# Side chains at the interface of a minibinder and a bacterial hydrolase

The target is a bacterial haloacid dehalogenase-like hydrolase.

Target sequence: MKIGVDFDNTIINYDMVFNRAGCEMGLIPDNLEPGKNSVRDYLRRVGKEDDWTWLQGYVYGTQLHHAEPYRGVMDFFRFCDENSITACIISHKTRYPYAGDKHDLHRSARMWIENNGFSVDVYFEDTKTAKVDRINTLGCGIFIDDLPEFLSLPGFPAGLVKILFDPSGKQRVAGDAQGWLHAGSWEQVLEMTKPYISRTLS

Starting binder, a 73-residue minibinder: MSPELKALKFKYNLSESFLNLLIDRYERKQAGEDIDNEPGSEDLIDATPEAIAAQRKRFLEAKAAYQAGLKAQ

A model of the two together, with the target as the first chain:
Amino acid sequence: MKIGVDFDNTIINYDMVFNRAGCEMGLIPDNLEPGKNSVRDYLRRVGKEDDWTWLQGYVYGTQLHHAEPYRGVMDFFRFCDENSITACIISHKTRYPYAGDKHDLHRSARMWIENNGFSVDVYFEDTKTAKVDRINTLGCGIFIDDLPEFLSLPGFPAGLVKILFDPSGKQRVAGDAQGWLHAGSWEQVLEMTKPYISRTLS
Amino acid sequence: MSPELKALKFKYNLSESFLNLLIDRYERKQAGEDIDNEPGSEDLIDATPEAIAAQRKRFLEAKAAYQAGLKAQ
């Protein structure tokens, strides 16, 4: 059994990191709701799209030290290791920002992963299609991601268990044709994974 | 260079580079390239003629502000 895990907003929790950076740079007021989306929506609303694109490069390139892992994700990776389950990180992530200084975003993410004690293989893919291809090539039985639009793509391995990580609960979609399990926490992801480990031979 | 002039130069350069990014993405999309499959595309606004026009206005304003700042220094 091999388990693939997305990075941004699945392992690394940006929480107030965008809010902090935006305030420090004088781009946003200090009363916005926590999170990337609130900062994005504000900057777009006030006609600062170029500043929004710049801020992303700044955060991803230089500000990851303010971001914590989501609660429980280290315990999940530890459980995998203790049970001889190969886990890896598979991310659709640009190497350089679209705006601002040319920070190596892959290097910044790898440093964060190492500094927070994750000892697993890390794959960065240039396209969403290449990310799906990587999941196939690695033979993943389970894949965890925070983006419904990614999990909706065609071409995943037959029988892949997809888990949507949605700690806010805001991405719970009406309807029954989603094709994934919904988890609000890493504790829930772990409980969802256990039956597949005990029933599936690697 | 003063901190104020540095900030004006920064904004001028950023507004120009973002305008060029939008124009490039618009032209590539019109040429049939699948730009929406590229990493981080979900974080960018659509490169429409309307978005380009809005960004051109922001660029021209940032340029004028920087030029005025140069004269005041």

All structures and binding effects described here come from computation, not from measurement.

## The binder loop near the target's Lys128

The first variant carries p.Asn37Tyr. In the starting design, our initial baseline, the binder's Asn37 rests against the target's Thr127 and hydrogen-bonds to Thr129 and the backbone of Lys128. When you put this mutation into the binder, predicted affinity for the target falls steeply.

Tyr37 keeps none of those contacts, and its backbone bonds to the target's His92 instead. A short amide can donate and accept hydrogen bonds close to the main chain, and a bulky phenol probably cannot fit the same niche. Asn37 stays.

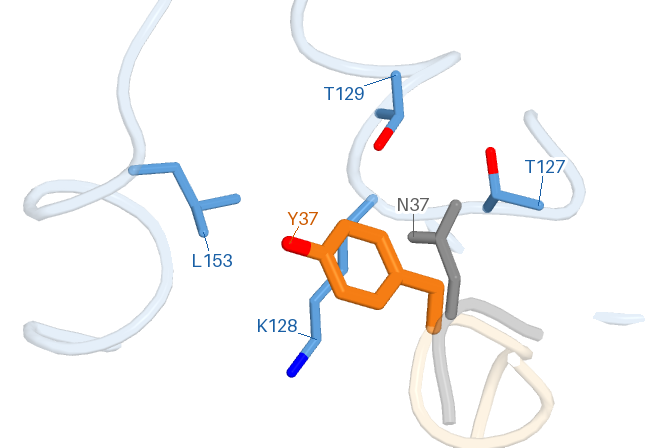
The p.Asn37Tyr site beside the target's Thr127, Lys128 and Thr129, with the old side chain in gray, the new one in orange and target residues in blue. Here and below, any dashes link polar atoms that lie close in one sampled model; the text follows the consensus of the predictions, so the two can differ.

Next, p.Glu42Asp shortens a binder loop residue that forms a salt bridge with the target's Lys128. The predicted binding outcome, with the baseline as the point of comparison, is a wash.

Asp42 keeps the salt bridge, though it also lies near the like charge of the target's Glu149. Lysine is long and flexible, which may let it meet either acid. The baseline retains Glu42.

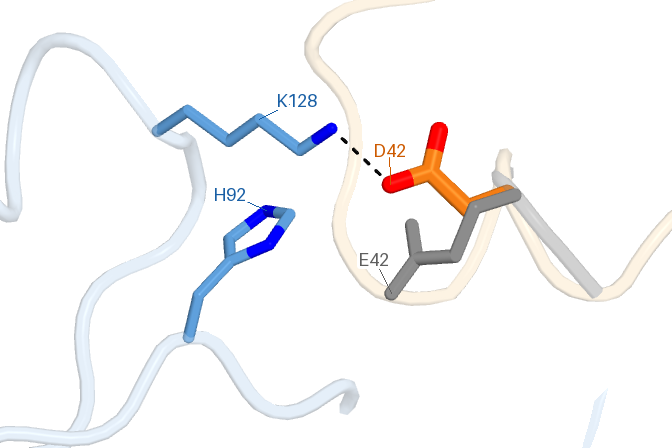
The p.Glu42Asp mutation, with the target's His92 and Lys128.

## The first helix and the target's acidic patch

In the binder's first helix, p.Leu14Phe replaces a leucine that lies against Asp50, Asp51 and Trp54 on a target helix. For this variant, the prediction is a regression from the baseline.

Phe14 keeps Asp50 and Trp54, gives up Asp51, and reaches the target's Thr53, Ala99 and Gly100. Elsewhere, new polar contacts appear, while the binder's Asp43 and Ile45 both lose the target's Arg44. The larger ring may shift how the binder sits, so touching more residues need not mean a better fit. Leu14 is kept.

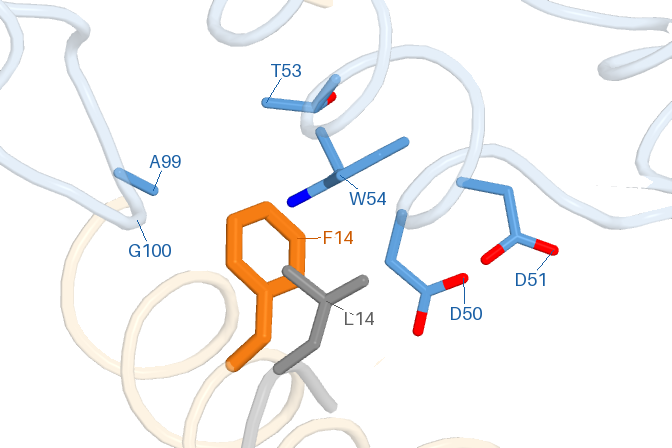
The p.Leu14Phe mutation among the target's Asp50, Asp51, Thr53, Trp54, Ala99 and Gly100.

One helical turn away, p.Lys11Gln removes the charge from a binder residue that forms salt bridges with the target's Asp50 and Asp51. With this mutation, the design is likely a better binder than the baseline, by prediction.

Gln11 hydrogen-bonds to Asp51. Elsewhere, the backbone of the binder's Asp36 bonds to the target's Lys128, Asn37 bonds to the backbone of the target's Thr129, and Arg58 settles against the target's Lys48. Surface salt bridges often yield little once the cost of shedding water is paid, so the benefit may come from these wider adjustments more than from the new bond at position 11. This variant becomes the baseline.

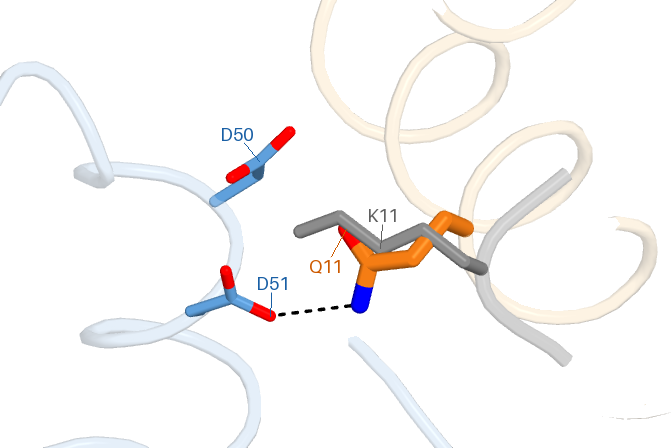
The p.Lys11Gln mutation opposite the target's Asp50 and Asp51.

## The binder loop near the target's Tyr98

The mutation p.Glu38Asp shortens a binder residue that only grazes the target's Tyr98, Asp126 and Lys128. Once it is introduced, the design is expected to bind neither more tightly nor more weakly.

Asp38 still brushes Tyr98 and Lys128, and the binder's Asp43 loses contact with the target's Gln56. A side chain this loosely engaged probably contributes little at either length. Glu38 remains.

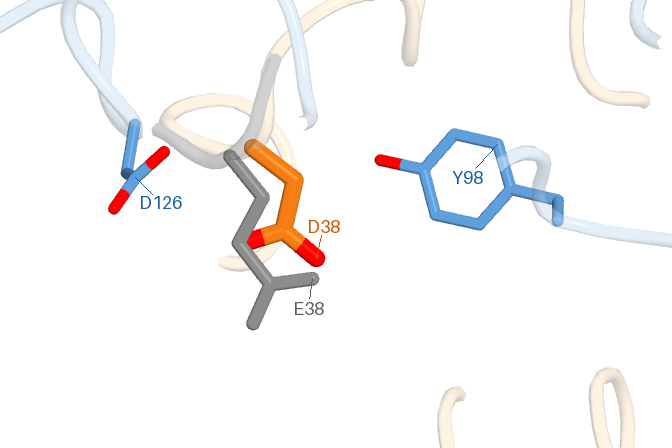
The p.Glu38Asp mutation near the target's Tyr98 and Asp126.

## The second helix and the target's Asp50

In the binder's second helix, p.Gln55Ile replaces a glutamine that leans on the target's Asp50 and hydrogen-bonds to it. When you make this change, computed affinity for the target drops sharply.

Ile55 makes only glancing contact with the target's Glu49 and Asp50. Farther away, the binder's Asp36 and Asn37 lose their hydrogen bonds with the target's Lys128. A rigid, β-branched, nonpolar side chain may sit awkwardly beside these acids and disturb the pose as far as the loop. The baseline keeps Gln55.

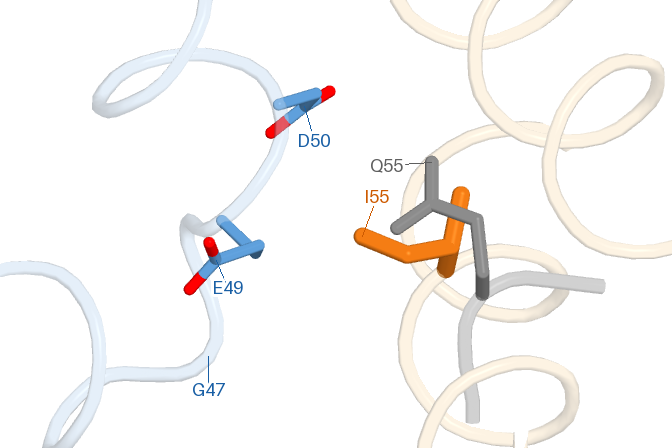
The p.Gln55Ile mutation beside the target's Gly47, Glu49 and Asp50.

## The binder loop against the target's His92 and Asp126

Now consider p.Pro39Ala. The binder's Pro39 nestles among the target's His92, Lys93, Thr94 and Asp126, and its backbone hydrogen-bonds to Tyr98. Measured against the baseline only in the model, the binding outcome is a predicted gain.

Ala39 preserves all these contacts and adds a backbone-to-backbone hydrogen bond with Asp126. The binder's Glu42 also gains a bond to the target's His92. Proline has no amide hydrogen to donate, whereas alanine has one and is small enough for the same space, which plausibly explains the result. The baseline now carries both Gln11 and Ala39.

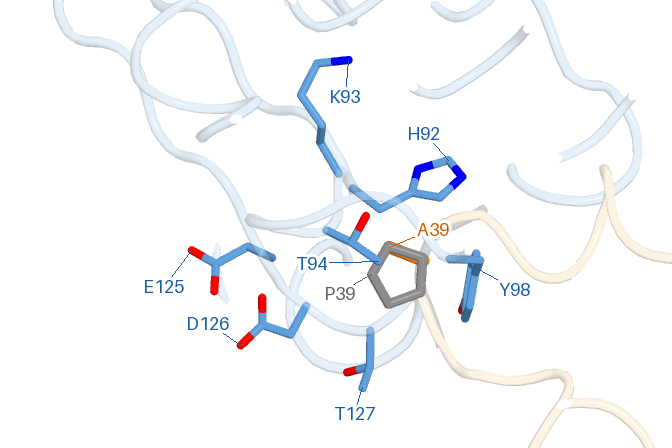
The p.Pro39Ala mutation, with target residues including His92, Lys93, Thr94, Tyr98 and Asp126.

## Around the target's Asp50, Arg44 and Glu49

With p.Gln55Ala, we return to the binder glutamine that contacts and hydrogen-bonds to the target's Asp50. For this variant, the model gives no change in binding from the baseline.

Ala55 has no lasting contact with the target, and the binder's Ile45 slips off the target's Arg44. The glutamine's hydrogen bond therefore looks dispensable. Although the baselines differ, the comparison suggests that isoleucine's penalty comes from the shape it adds more than from the bond it removes. Gln55 stays in place.

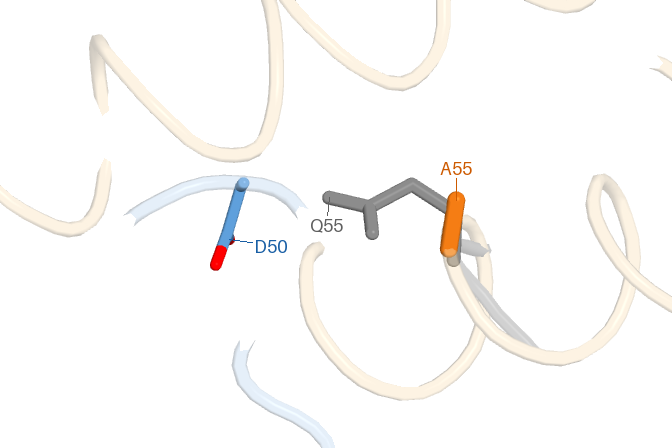
The p.Gln55Ala mutation facing the target's Asp50.

In the binder loop, p.Asp43Asn neutralizes an acid that forms a salt bridge with the target's Lys36, touches Gln56 and bonds through its backbone to Arg44. The resulting binder is predicted to be on par with the baseline.

Asn43 hydrogen-bonds to Lys36 and stays against Gln56, which replaces Arg44 as its backbone partner. A neutral polar group of similar shape seems to serve as well as the charge. Asp43 is retained.

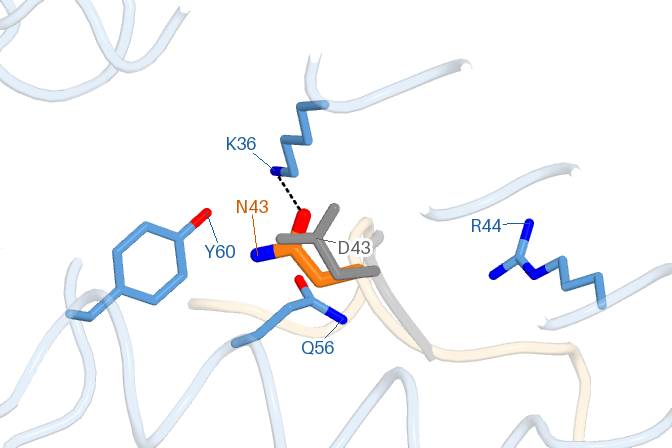
The p.Asp43Asn mutation among the target's Lys36, Arg44, Gln56 and Tyr60.

Two residues along, p.Ile45Pro changes a binder side chain that lies against the target's Arg44 and Glu49. Once proline is introduced, modelled binding becomes neither tighter nor weaker.

Pro45 keeps Glu49 and lets go of Arg44. The loop apparently accommodates the ring, and contact with Arg44 from this position seems to matter little. The baseline keeps Ile45.

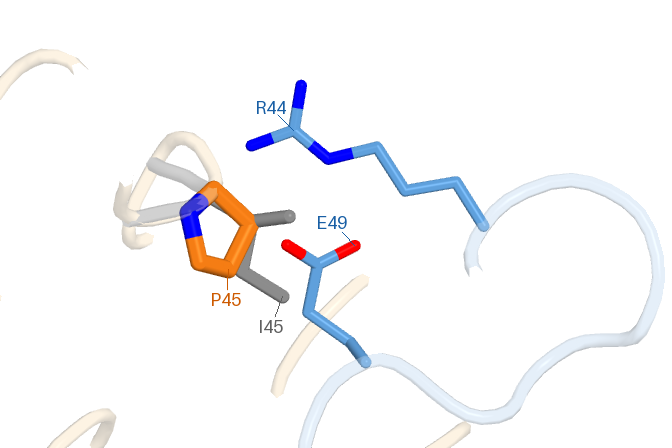
The p.Ile45Pro mutation next to the target's Arg44 and Glu49.

## The target helix from Glu49 to Trp54

The mutation p.Phe18Tyr adds a hydroxyl to a ring in the binder's first helix that rests on the target's Glu49, Asp50 and Thr53. When you put it into the binder, predicted affinity holds.

Tyr18 covers the same residues, and its hydroxyl finds no hydrogen-bond partner on the target. The ring probably does the work in both cases. Phe18 remains.

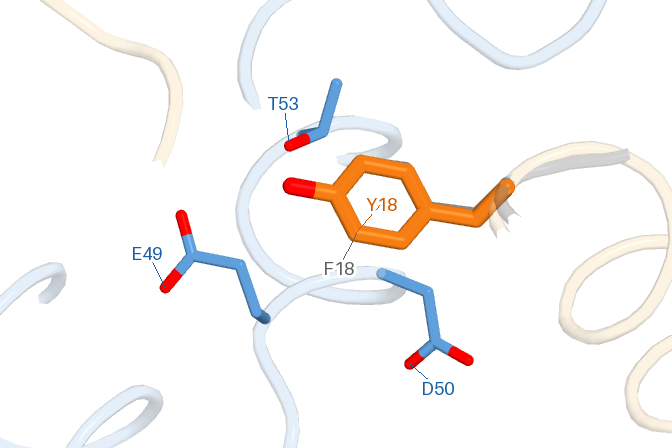
The p.Phe18Tyr mutation against the target's Glu49, Asp50 and Thr53.

In the same binder helix, p.Gln11Met replaces the amide that hydrogen-bonds to the target's Asp51 with a nonpolar thioether. Relative to the baseline, the computed binding outcome is a wash.

Met11 only skims the target's Asp50 and Asp51. Since the hydrogen bond can go at no evident cost, glutamine's earlier advantage may owe more to the removal of lysine than to the amide itself. Gln11 carries on.

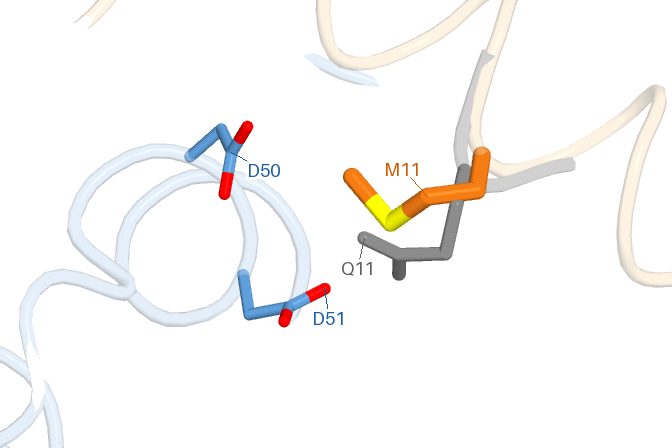
The p.Gln11Met mutation opposite the target's Asp50 and Asp51.

Back in the binder loop, p.Ile45Val trims a carbon from the side chain that touches the target's Arg44 and Glu49. For this variant, predicted binding is unchanged from the baseline.

Val45 loses Arg44 but stays against Glu49 and bonds to it through the backbone. Isoleucine, proline and valine all reach Glu49, which suggests that a modest nonpolar side chain is enough here. Ile45 is kept.

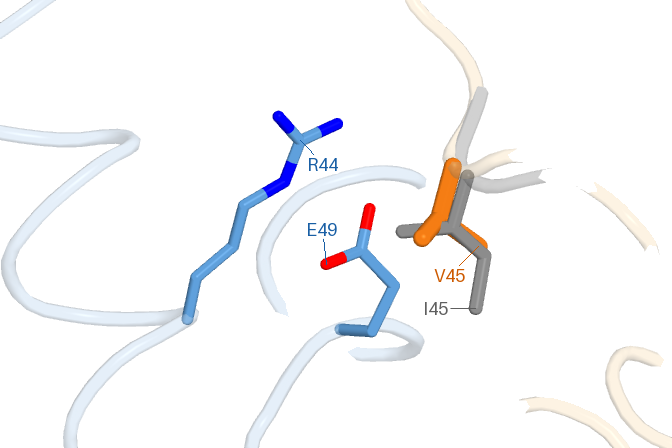
The p.Ile45Val mutation beside the target's Arg44 and Glu49.

With p.Phe18Met, a flexible chain replaces the binder's ring over the target's Glu49, Asp50 and Thr53. According to the model, this is likely a poorer binder than the baseline.

Met18 keeps Asp50 and Thr53 but no longer reaches Glu49. Contacts also lapse between the binder's Ala39, Ile45 and Gln55 and the target's Thr94, Arg44 and Asp50, respectively. Because tyrosine is tolerated and methionine is penalized, a broad, flat ring seems to help seat the binder on this helix. Phe18 stays.

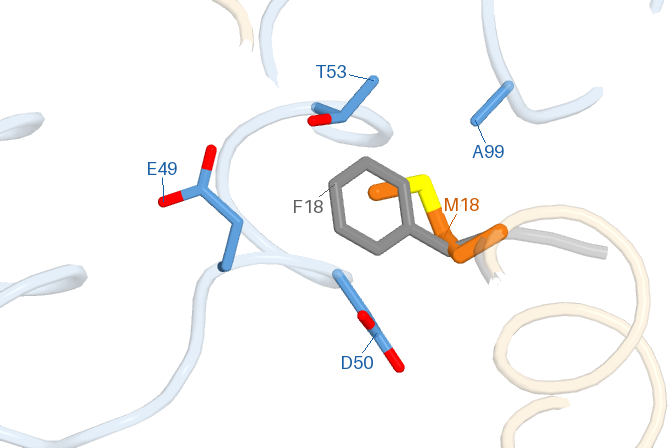
The p.Phe18Met mutation with the target's Glu49, Asp50, Thr53 and Ala99.

## The binder loop beside the target's His92

The mutation p.Gly40Pro stiffens the binder loop at a glycine that makes only faint contact with the target's His92 and Tyr98. Once it is introduced, the design is predicted to be neither a tighter nor a weaker binder.

Pro40 presses against His92, and the backbone of the binder's Glu38 bonds to His92 and Tyr98. Meanwhile, the binder's Ala39 moves onto Tyr98 and away from the target's His92, Lys93 and Thr94. The loop appears to trade one set of contacts for another of similar worth. Gly40 is retained.

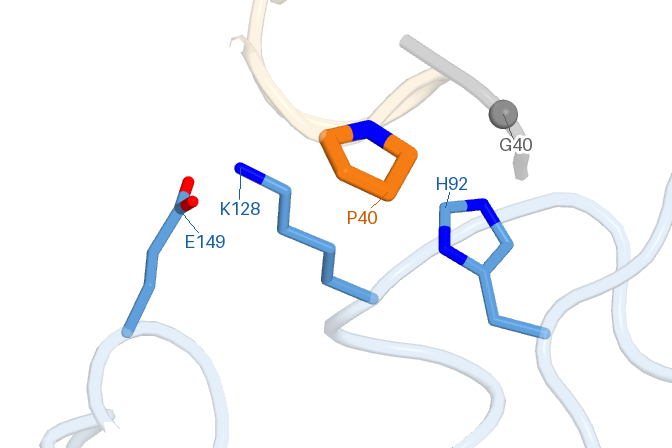
The p.Gly40Pro mutation near the target's His92, Lys128 and Glu149, with the old binder superimposed on the new pose.

## What this target asks of a binder

The best design combines p.Lys11Gln and p.Pro39Ala. It is predicted to bind far better than the starting design, with a confidently modelled interface.

Its sequence: MSPELKALKFQYNLSESFLNLLIDRYERKQAGEDIDNEAGSEDLIDATPEAIAAQRKRFLEAKAAYQAGLKAQ

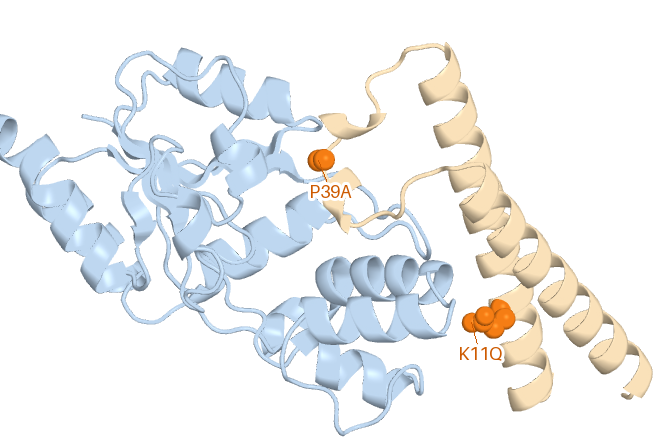
The whole final complex, with the target in pale blue, the binder in pale orange and the side chains that differ from the start as orange spheres.

Along the target helix from Glu49 to Trp54, the predictions favor leucine over phenylalanine at binder position 14 and an aromatic ring at 18. They prefer an uncharged residue to lysine at 11, despite the acids opposite. The binder's Phe10 lies against the target's Trp54, and its Leu21 and Leu44 against Tyr98. Its Arg58 forms salt bridges with the target's Asp50 and Asp51. These supporting positions remain untested.

In the binder loop, the predictions favor asparagine at 37, for hydrogen bonds with the target's Lys128 and Thr129. At 39 they favor alanine, a small residue whose backbone can bond to the target's Asp126. Either acid serves at 38 and 42, aspartate or asparagine at 43, glycine or proline at 40, and modest nonpolar side chains at 45. Position 55 accepts glutamine or alanine.

Above all, the predictions argue against a bulky ring at 37 and isoleucine at 55, both of which cost the loop its hydrogen bonds with the target's Lys128. They also disfavor enlarging Leu14 to phenylalanine or giving up the ring at 18.